# Side-chain replacements in a minibinder for a DjlA domain protein

The target is a bacterial co-chaperone DjlA N-terminal domain-containing protein.

Target sequence: MGEHVNMSWFSNKKKVPQFNHPENMTPIEAVTHLCASIQLADGQADYQEREAWVNAVSELFPEFSEERADRFLKEAQTVLTKKTGSDRMNYILDVINRIKVLLSDEQINVLSPKLSELIEADGIVMTAEMEIAKLVESQLGVSISVDDDL

Starting binder sequence: SNLSAEEIYEAILEIVREIEGQILWLKELFYEVGDAELFLSALRAVLRREGRSLSKDQRDVILDGIEMATVQDKYLRATGQTIKERGAALDQ

Co-folded model of the target and the binder:
Amino acid sequence: MGEHVNMSWFSNKKKVPQFNHPENMTPIEAVTHLCASIQLADGQADYQEREAWVNAVSELFPEFSEERADRFLKEAQTVLTKKTGSDRMNYILDVINRIKVLLSDEQINVLSPKLSELIEADGIVMTAEMEIAKLVESQLGVSISVDDDL
Amino acid sequence: SNLSAEEIYEAILEIVREIEGQILWLKELFYEVGDAELFLSALRAVLRREGRSLSKDQRDVILDGIEMATVQDKYLRATGQTIKERGAALDQ
């Protein structure tokens, strides 16, 4: 006489979590995914772009250590590298709309200059980065100042 | 389909002991539980009862889970959705 072995919830799950959608993001997740989208539009993240992201996180979310926040950056990069073309741009729009829901006007005003710094981090402003900046401006009602003479 | 408080508690412990993806697994559990108060109560119980034996990183995962559940419950209530409805919509 035997009973079925009781399996824990976690052991019964497939190895792929299903709920990685912008409408399920916390504020640090949404901001980090937006920053990661700008980094990937520029081709490769570099030290100046990482420093700009760290500065944004430390000002907006001072309770998060860089190590704790970095887990969200790695998740963002994983998600974004799997998206291309219009799918990626639609994802970015969804992230921006999540930010609009989650952040206060004051936090959005802090975010705006940090995004400018990120876009300008290596001295080259890419067309794809400016497309993201224009989405941010239209959806969040802010200006993203980028030096046109660069 | 309906998880007991003990099952939720044990699931949280298993998740926080993983190497990667803990917040995503907490999100999955949150939607399966379908009850923010029950889920939050379990997170707080794990932190209260197990906190001395957990690493700082593991305790931080629990704190991230509390923030996630709090933010998401508030958002869903404000938009007229239930956690169960949202979980069903995302599971397609």
């Amino acid at each position: 006489m035997g009973e079925h072995v009781n399996m824990s919830w976690f052991s019964n799950k497939k190895k792929v979590p299903q709920f990685n959608h912008p409408e399920n993001m916390t504020p640090i997740e949404a901001v980090t995914h937006l920053c990661a989208s700008i980094q990937l539009a520029d081709g490769q993240a570099d030290y100046q772009e990482r420093e700009a992201w760290v500065n944004a996180v430390s000002e907006l979310f001072p309770e998060f250590s860089e190590e704790r926040a970095d887990r969200f950056l790695k998740e963002a990069q994983t998600v974004l590298t799997k998206k291309t073309g219009s799918d990626r741009m639609n994802y970015i729009l969804d992230v921006i709309n999540r930010i609009k829901v989650l952040l206060s006007d004051e936090q959005i005003n802090v975010l705006s200059p940090k995004l400018s710094e990120l876009i300008e981090a290596d001295g080259i402003v890419m067309t794809a980065e400016m497309e993201i900046a224009k989405l941010v401006e239209s959806q969040l009602g802010v200006s993203i100042s980028v030096d046109d003479d660069l | 389909s309906n998880l007991s408080a003990e099952e939720i508690y044990e699931a949280i412990l298993e998740i926080v002991r993983e190497i990667e993806g803990q917040i995503l697994w907490l999100k999955e559990l949150f939607y399966e539980v379908g009850d923010a108060e029950l889920f939050l109560s379990a997170l707080r119980a794990v932190l209260r009862r197990e906190g001395r034996s957990l690493s700082k990183d593991q305790r931080d995962v629990i704190l991230d889970g509390i923030e996630m559940a709090t933010v998401q419950d508030k958002y869903l209530r404000a938009t007229g959705q239930t956690i169960k409805e949202r979980g069903a919509a995302l599971d397609q």

All structures and all effects of sequence changes described here are computed predictions, not measurements.

## 1. Positions 71 and 72

Q: What do Val71→Arg and Gln72→Phe do to the starting binder?

A: The pair is computed to be strongly unfavorable, so the start remains the parent sequence. Arg71 reaches target Thr26 and Pro27, where valine made little contact. Phe72 rests on target Glu23 and Asn24 but lacks glutamine's hydrogen bonds. Binder Lys27 and Tyr75 also lose contacts, suggesting that the added bulk disturbs the surrounding fit.

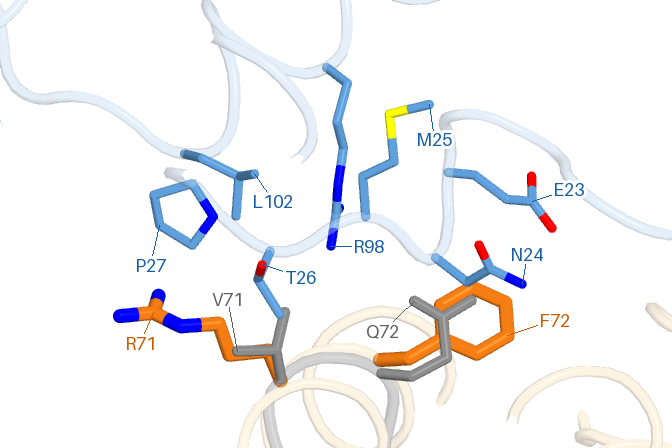
Gln72→Phe and Val71→Arg near target Glu23, Asn24, Thr26 and Pro27, with old side chains gray, new ones orange and target residues blue. These views use one predicted model apiece and draw its polar contacts as dashes; a bond that most other predictions lack is treated as absent in the text.

## 2. Positions 25, 27, 72 and 85

Q: How does a variant with Trp25→Val, Lys27→Arg, Gln72→Val and Glu85→Arg fare?

A: It is computed to be very unfavorable and is dropped. No reliable binding arrangement emerges. In the parent sequence, Trp25 covers target Trp9, Phe10 and Lys13 through Pro17, while Lys27 pairs with target Glu29. Valine probably cannot span that surface, although any of the four replacements could contribute.

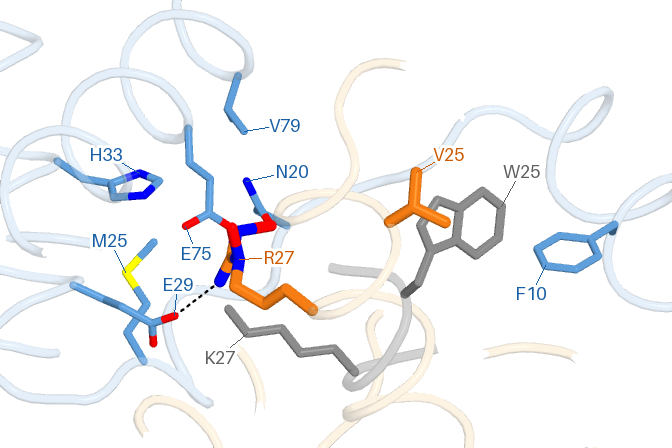
Trp25→Val and Lys27→Arg, shown with target Phe10, Asn20, Met25 and Glu29.

## 3. Positions 3 and 22

Q: What follows from Leu3→Lys with Gln22→Ala?

A: This variant is computed to be favorable and becomes the parent sequence. Lys3, in a loop, only grazes target Trp9, where leucine had nestled, and position 22 has no lasting contact before or after. Binder Leu63 gains contact with target Arg68, while binder Glu28 loses a hydrogen bond. These shifts do not clearly explain the gain.

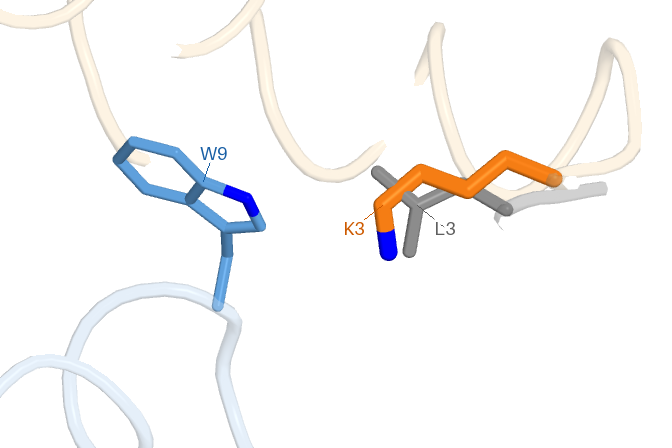
Leu3→Lys beside target Trp9.

## 4. Positions 23 and 64

Q: How does the interface respond to Ile23→Phe and Asp64→Tyr?

A: The combination is computed to be unfavorable, and the parent sequence stays. Phe23 lies against target Arg68, Arg71 and Phe72, making more contact than isoleucine. Tyr64 hydrogen-bonds to target Glu29 but gives up aspartate's salt bridges to both arginines. Charge pairing may be worth more here than extra aromatic surface.

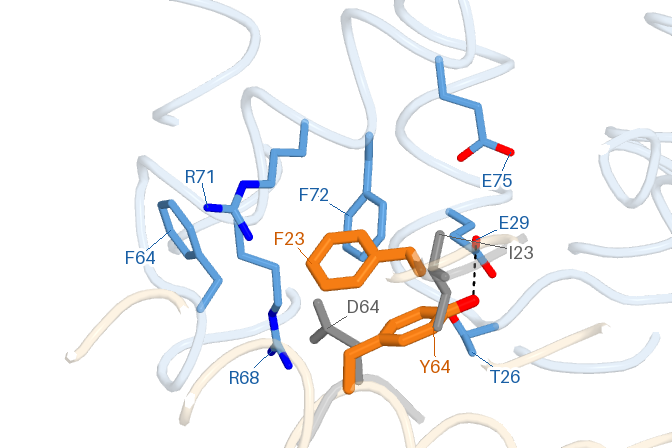
Asp64→Tyr and Ile23→Phe among target Glu29, Arg68, Arg71 and Phe72.

## 5. Positions 11, 25, 32 and 57

Q: What about Ala11→Met, Trp25→Ile, Glu32→Val and Asp57→Tyr?

A: Computed to be highly unfavorable, these are set aside. Met11 still meets target Trp9, and Ile25 keeps target Trp9 and Phe10 but loses Lys13 and Pro17. Val32 forfeits a hydrogen bond to target Trp9 and a salt bridge to Lys13. Tyr57 touches target Arg71 without the former charge pairing. Thinner coverage around target Trp9 and Lys13 is one plausible cause.

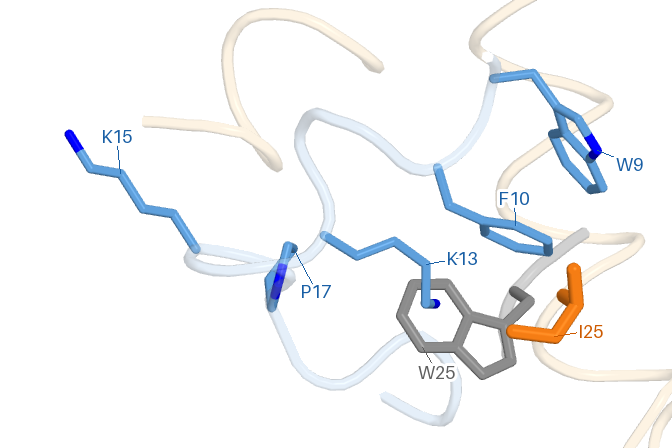
Trp25→Ile with target Trp9, Phe10, Lys13 and Pro17.

## 6. Positions 24, 31, 60 and 71

Q: Where do Leu24→Tyr, Tyr31→Ile, Asp60→Asn and Val71→Ile lead?

A: The result is computed to be strongly unfavorable, leaving the parent sequence in place. The modelled complex is too uncertain to single out a cause. Previously, Leu24 sat among target Pro17, Asn20 and Glu75, and the hydroxyl of binder Tyr31 made a hydrogen bond to target Asn24, which an isoleucine side chain cannot do.

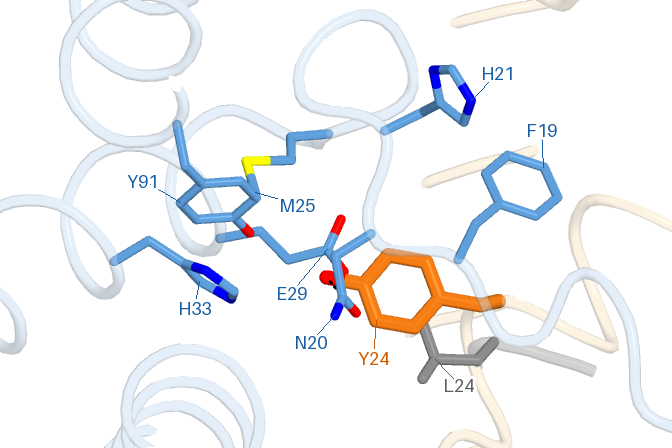
Leu24→Tyr, shown with target Phe19, Asn20, His21 and Met25.

## 7. Positions 14 and 64

Q: Do Glu14→Asp and Asp64→Phe help or hurt?

A: They are computed to be unfavorable by a wide margin and are not kept. The shorter Asp14 meets target Asn6 instead of Ser8, Trp9 and Phe10. Phe64 touches target Thr26, Glu29 and Phe72, but the salt bridges to Arg68 and Arg71 vanish. This again suggests that position 64 suits an acid, though neither variant tests it alone.

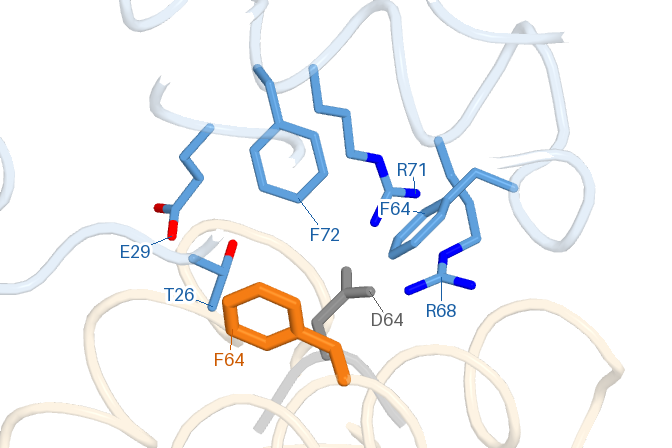
Asp64→Phe near target Thr26, Glu29, Arg68, Arg71 and Phe72.

## 8. Positions 3 and 60

Q: What is the effect of Lys3→Ala and Asp60→Thr?

A: The effect is computed to be very unfavorable, so neither is retained. Ala3 loses the faint contact with target Trp9. Thr60 keeps target Arg68 and adds Arg71, while binder Leu63 loses its contact. The contacts hardly explain so large a drop, but removing a negative charge beside two arginines may matter.

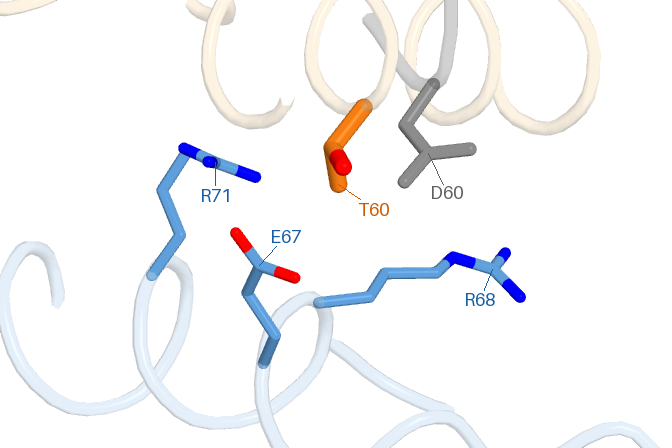
Asp60→Thr beside target Glu67, Arg68 and Arg71.

## 9. Positions 21, 28, 57 and 75

Q: How do Gly21→His, Glu28→Ala, Asp57→Ser and Tyr75→Glu fare together?

A: The set is computed to be favorable, and all four enter the parent sequence. Where glycine made no lasting contact, His21 touches target Val16 and hydrogen-bonds to target Glu75. Ala28 gives up a salt bridge to target Lys13 and fits against Trp9, Pro17 and Phe19, a nonpolar patch that plausibly suits a methyl group.

Ser57 trades a salt bridge with target Arg71 for a hydrogen bond to target Glu67. Binder Glu75 pairs with target Arg98, replacing tyrosine's contact with Val101. The gain cannot be assigned to any one replacement.

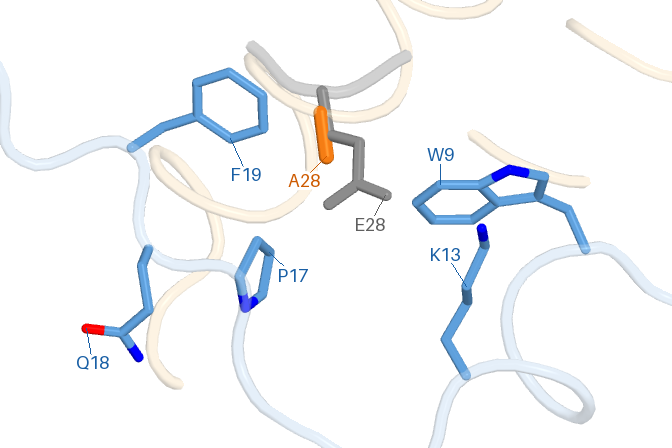
Glu28→Ala among target Trp9, Lys13, Pro17 and Phe19.

## 10. Positions 19 and 72

Q: What happens with Ile19→Val and Gln72→Asp?

A: This pair is computed to be highly unfavorable and is discarded. Position 19 still only brushes target Arg71, while Asp72 largely loses glutamine's contact with target Asn24. Binder Glu14, Glu18 and Leu24 also lose contacts, so the cost may be spread across the interface.

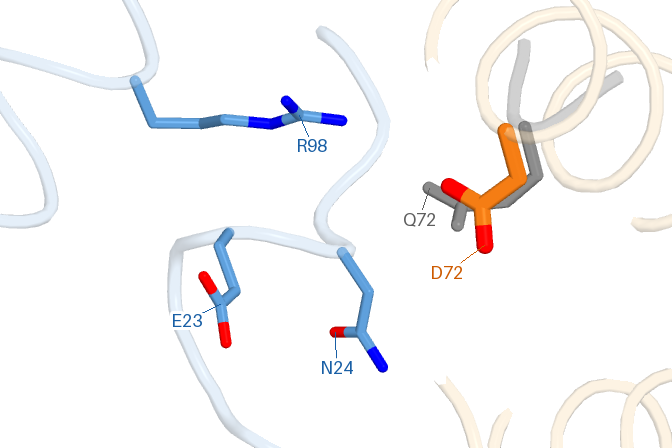
Gln72→Asp near target Glu23, Asn24 and Arg98.

## 11. Positions 63 and 90

Q: And Leu63→Glu with Leu90→Thr?

A: The parent sequence stands, as this variant is computed to be strongly unfavorable. Despite its opposite charge, Glu63 scarcely reaches target Arg68, which leucine contacted. Thr90 keeps target Phe19 and His21 but loses Glu23, Asn24 and the backbone hydrogen bond to His21. Leucine's longer nonpolar side chain may seat this end of the binder better.

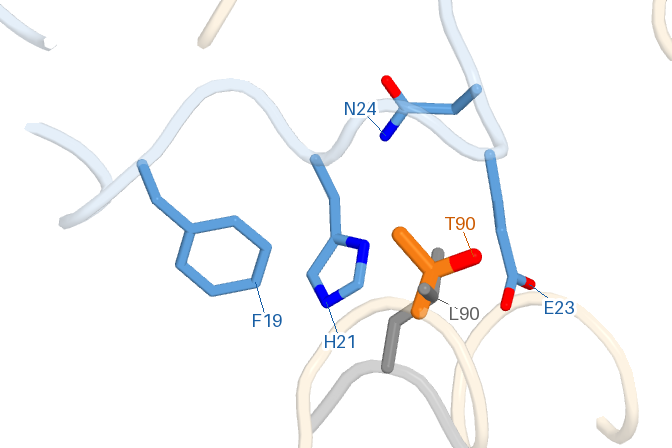
Leu90→Thr with target Phe19, His21, Glu23 and Asn24.

## 12. Positions 24 and 27

Q: What comes of Leu24→Lys and Lys27→Gln, both on the binder's second helix?

A: They are computed to be very unfavorable and are dropped. The binder can no longer be placed with confidence. Leu24 had rested on target Val16, Pro17, Asn20 and Glu75, while binder Lys27 hydrogen-bonded to target Asn24 and paired with Glu29. Adding charge at a partly nonpolar site, losing the salt bridge, or both could be responsible.

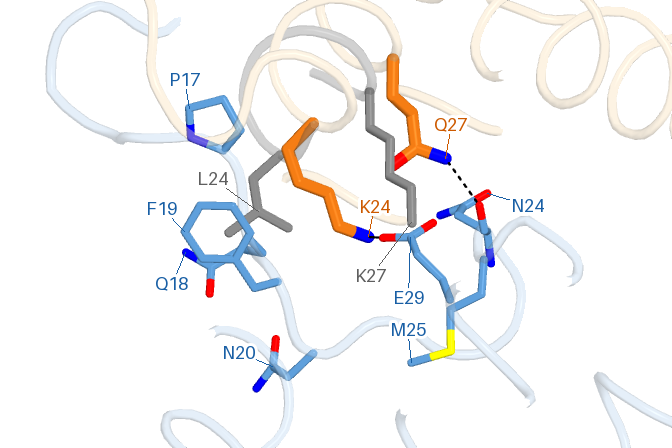
Leu24→Lys and Lys27→Gln, shown with target Pro17, Asn20, Asn24 and Glu29.

## 13. Positions 18, 27, 28 and 90

Q: How does a variant carrying Glu18→Phe, Lys27→Gln, Ala28→Met and Leu90→Tyr compare?

A: It is computed to be highly unfavorable and goes no further. Without a dependable model of the complex, explanations are tentative. Gln27 again removes the charge facing target Glu29, and Met28 and Tyr90 may crowd target Phe19. Phe18 replaces a glutamate that lay against target Phe10.

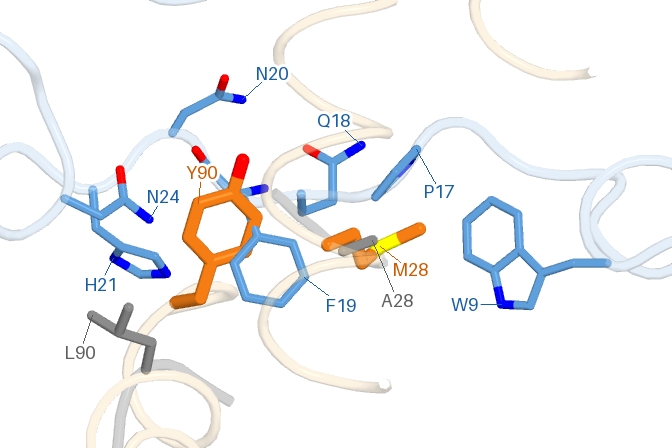
Leu90→Tyr and Ala28→Met, overlaid on the parent's pose, near target Trp9, Pro17, Phe19 and His21.

## 14. Positions 3 and 91

Q: What do Lys3→Leu and Asp91→Ala bring?

A: The pair is computed to be favorable and joins the parent sequence. Leu3 restores nonpolar contact with target Trp9. Ala91, like aspartate, only skims target Phe19, but binder Arg86 gains a salt bridge to target Glu23. Since variant 3 improved while losing Leu3, the credit cannot simply go to leucine.

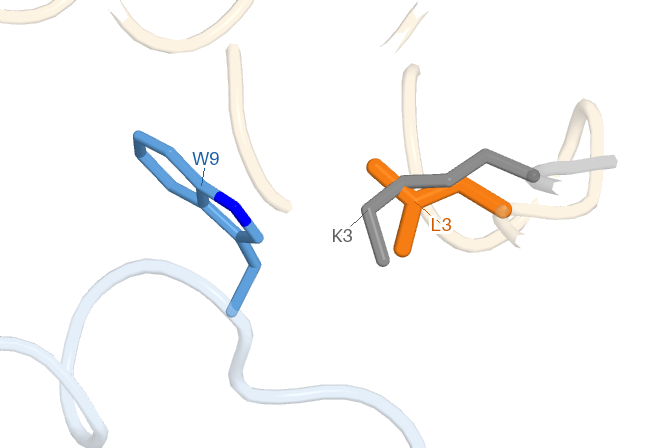
Lys3→Leu beside target Trp9.

## 15. Positions 14, 24, 67 and 71

Q: What results from Glu14→Thr, Leu24→Trp, Glu67→Asn and Val71→Phe?

A: Together they are computed to be strongly unfavorable, and none is kept. Thr14 loses the hydrogen bond to target Ser8. Trp24 keeps target Val16 and reaches Val79 but leaves Pro17, Phe19, Asn20 and Glu75. Asn67 loosens from target Thr26. Phe71 settles against target Thr26, Pro27 and Leu102, apparently without offsetting the losses.

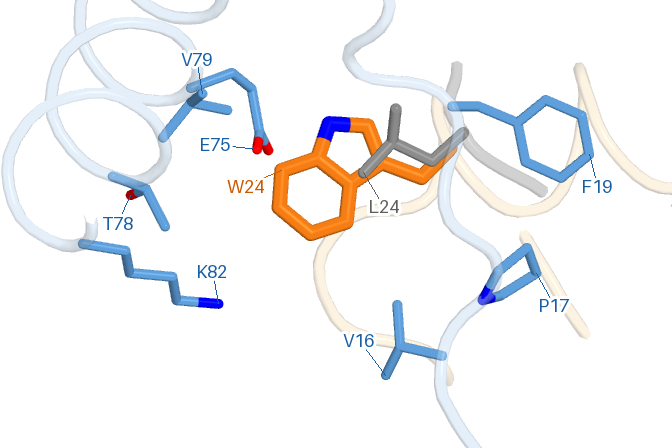
Leu24→Trp with target Val16, Pro17, Phe19, Glu75 and Val79.

## What this target wants

Variant 14 is the best design overall, computed to be far more favorable than the start. It carries Gly21→His, Gln22→Ala, Glu28→Ala, Asp57→Ser, Tyr75→Glu and Asp91→Ala.

Final sequence: SNLSAEEIYEAILEIVREIEHAILWLKALFYEVGDAELFLSALRAVLRREGRSLSKSQRDVILDGIEMATVQDKELRATGQTIKERGAALAQ

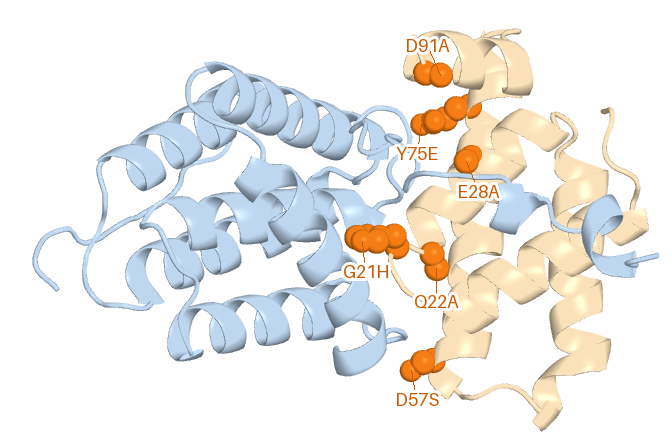
The final complex, with the target pale blue, the binder pale orange and side chains that differ from the start as orange spheres.

Because replacements always come in groups, preferences at single positions are inferences. The predictions favor nonpolar coverage of target Trp9, Phe10, Val16, Pro17 and Phe19. The binder supplies this with a broad tryptophan at 25, leucine at 24 and 90, and a small alanine at 28, supported by Leu3, Ala11, Ile15 and Leu29.

Around that patch, they favor matched charges: binder Lys27 with target Glu29, binder Glu32 with target Lys13, binder Asp60 and Asp64 near target Arg68 and Arg71, and binder Glu75 with target Arg98. Binder Glu14, His21, Tyr31 and Ser57 add hydrogen bonds.

The predictions weigh against variants that shrink binder Trp25, neutralize Lys27, Asp60 or Asp64, enlarge Val71, or replace Leu24, Gln72 or Leu90 with the residues tried. Every variant that introduces phenylalanine, tyrosine or tryptophan fares worse, even where the ring makes new contacts.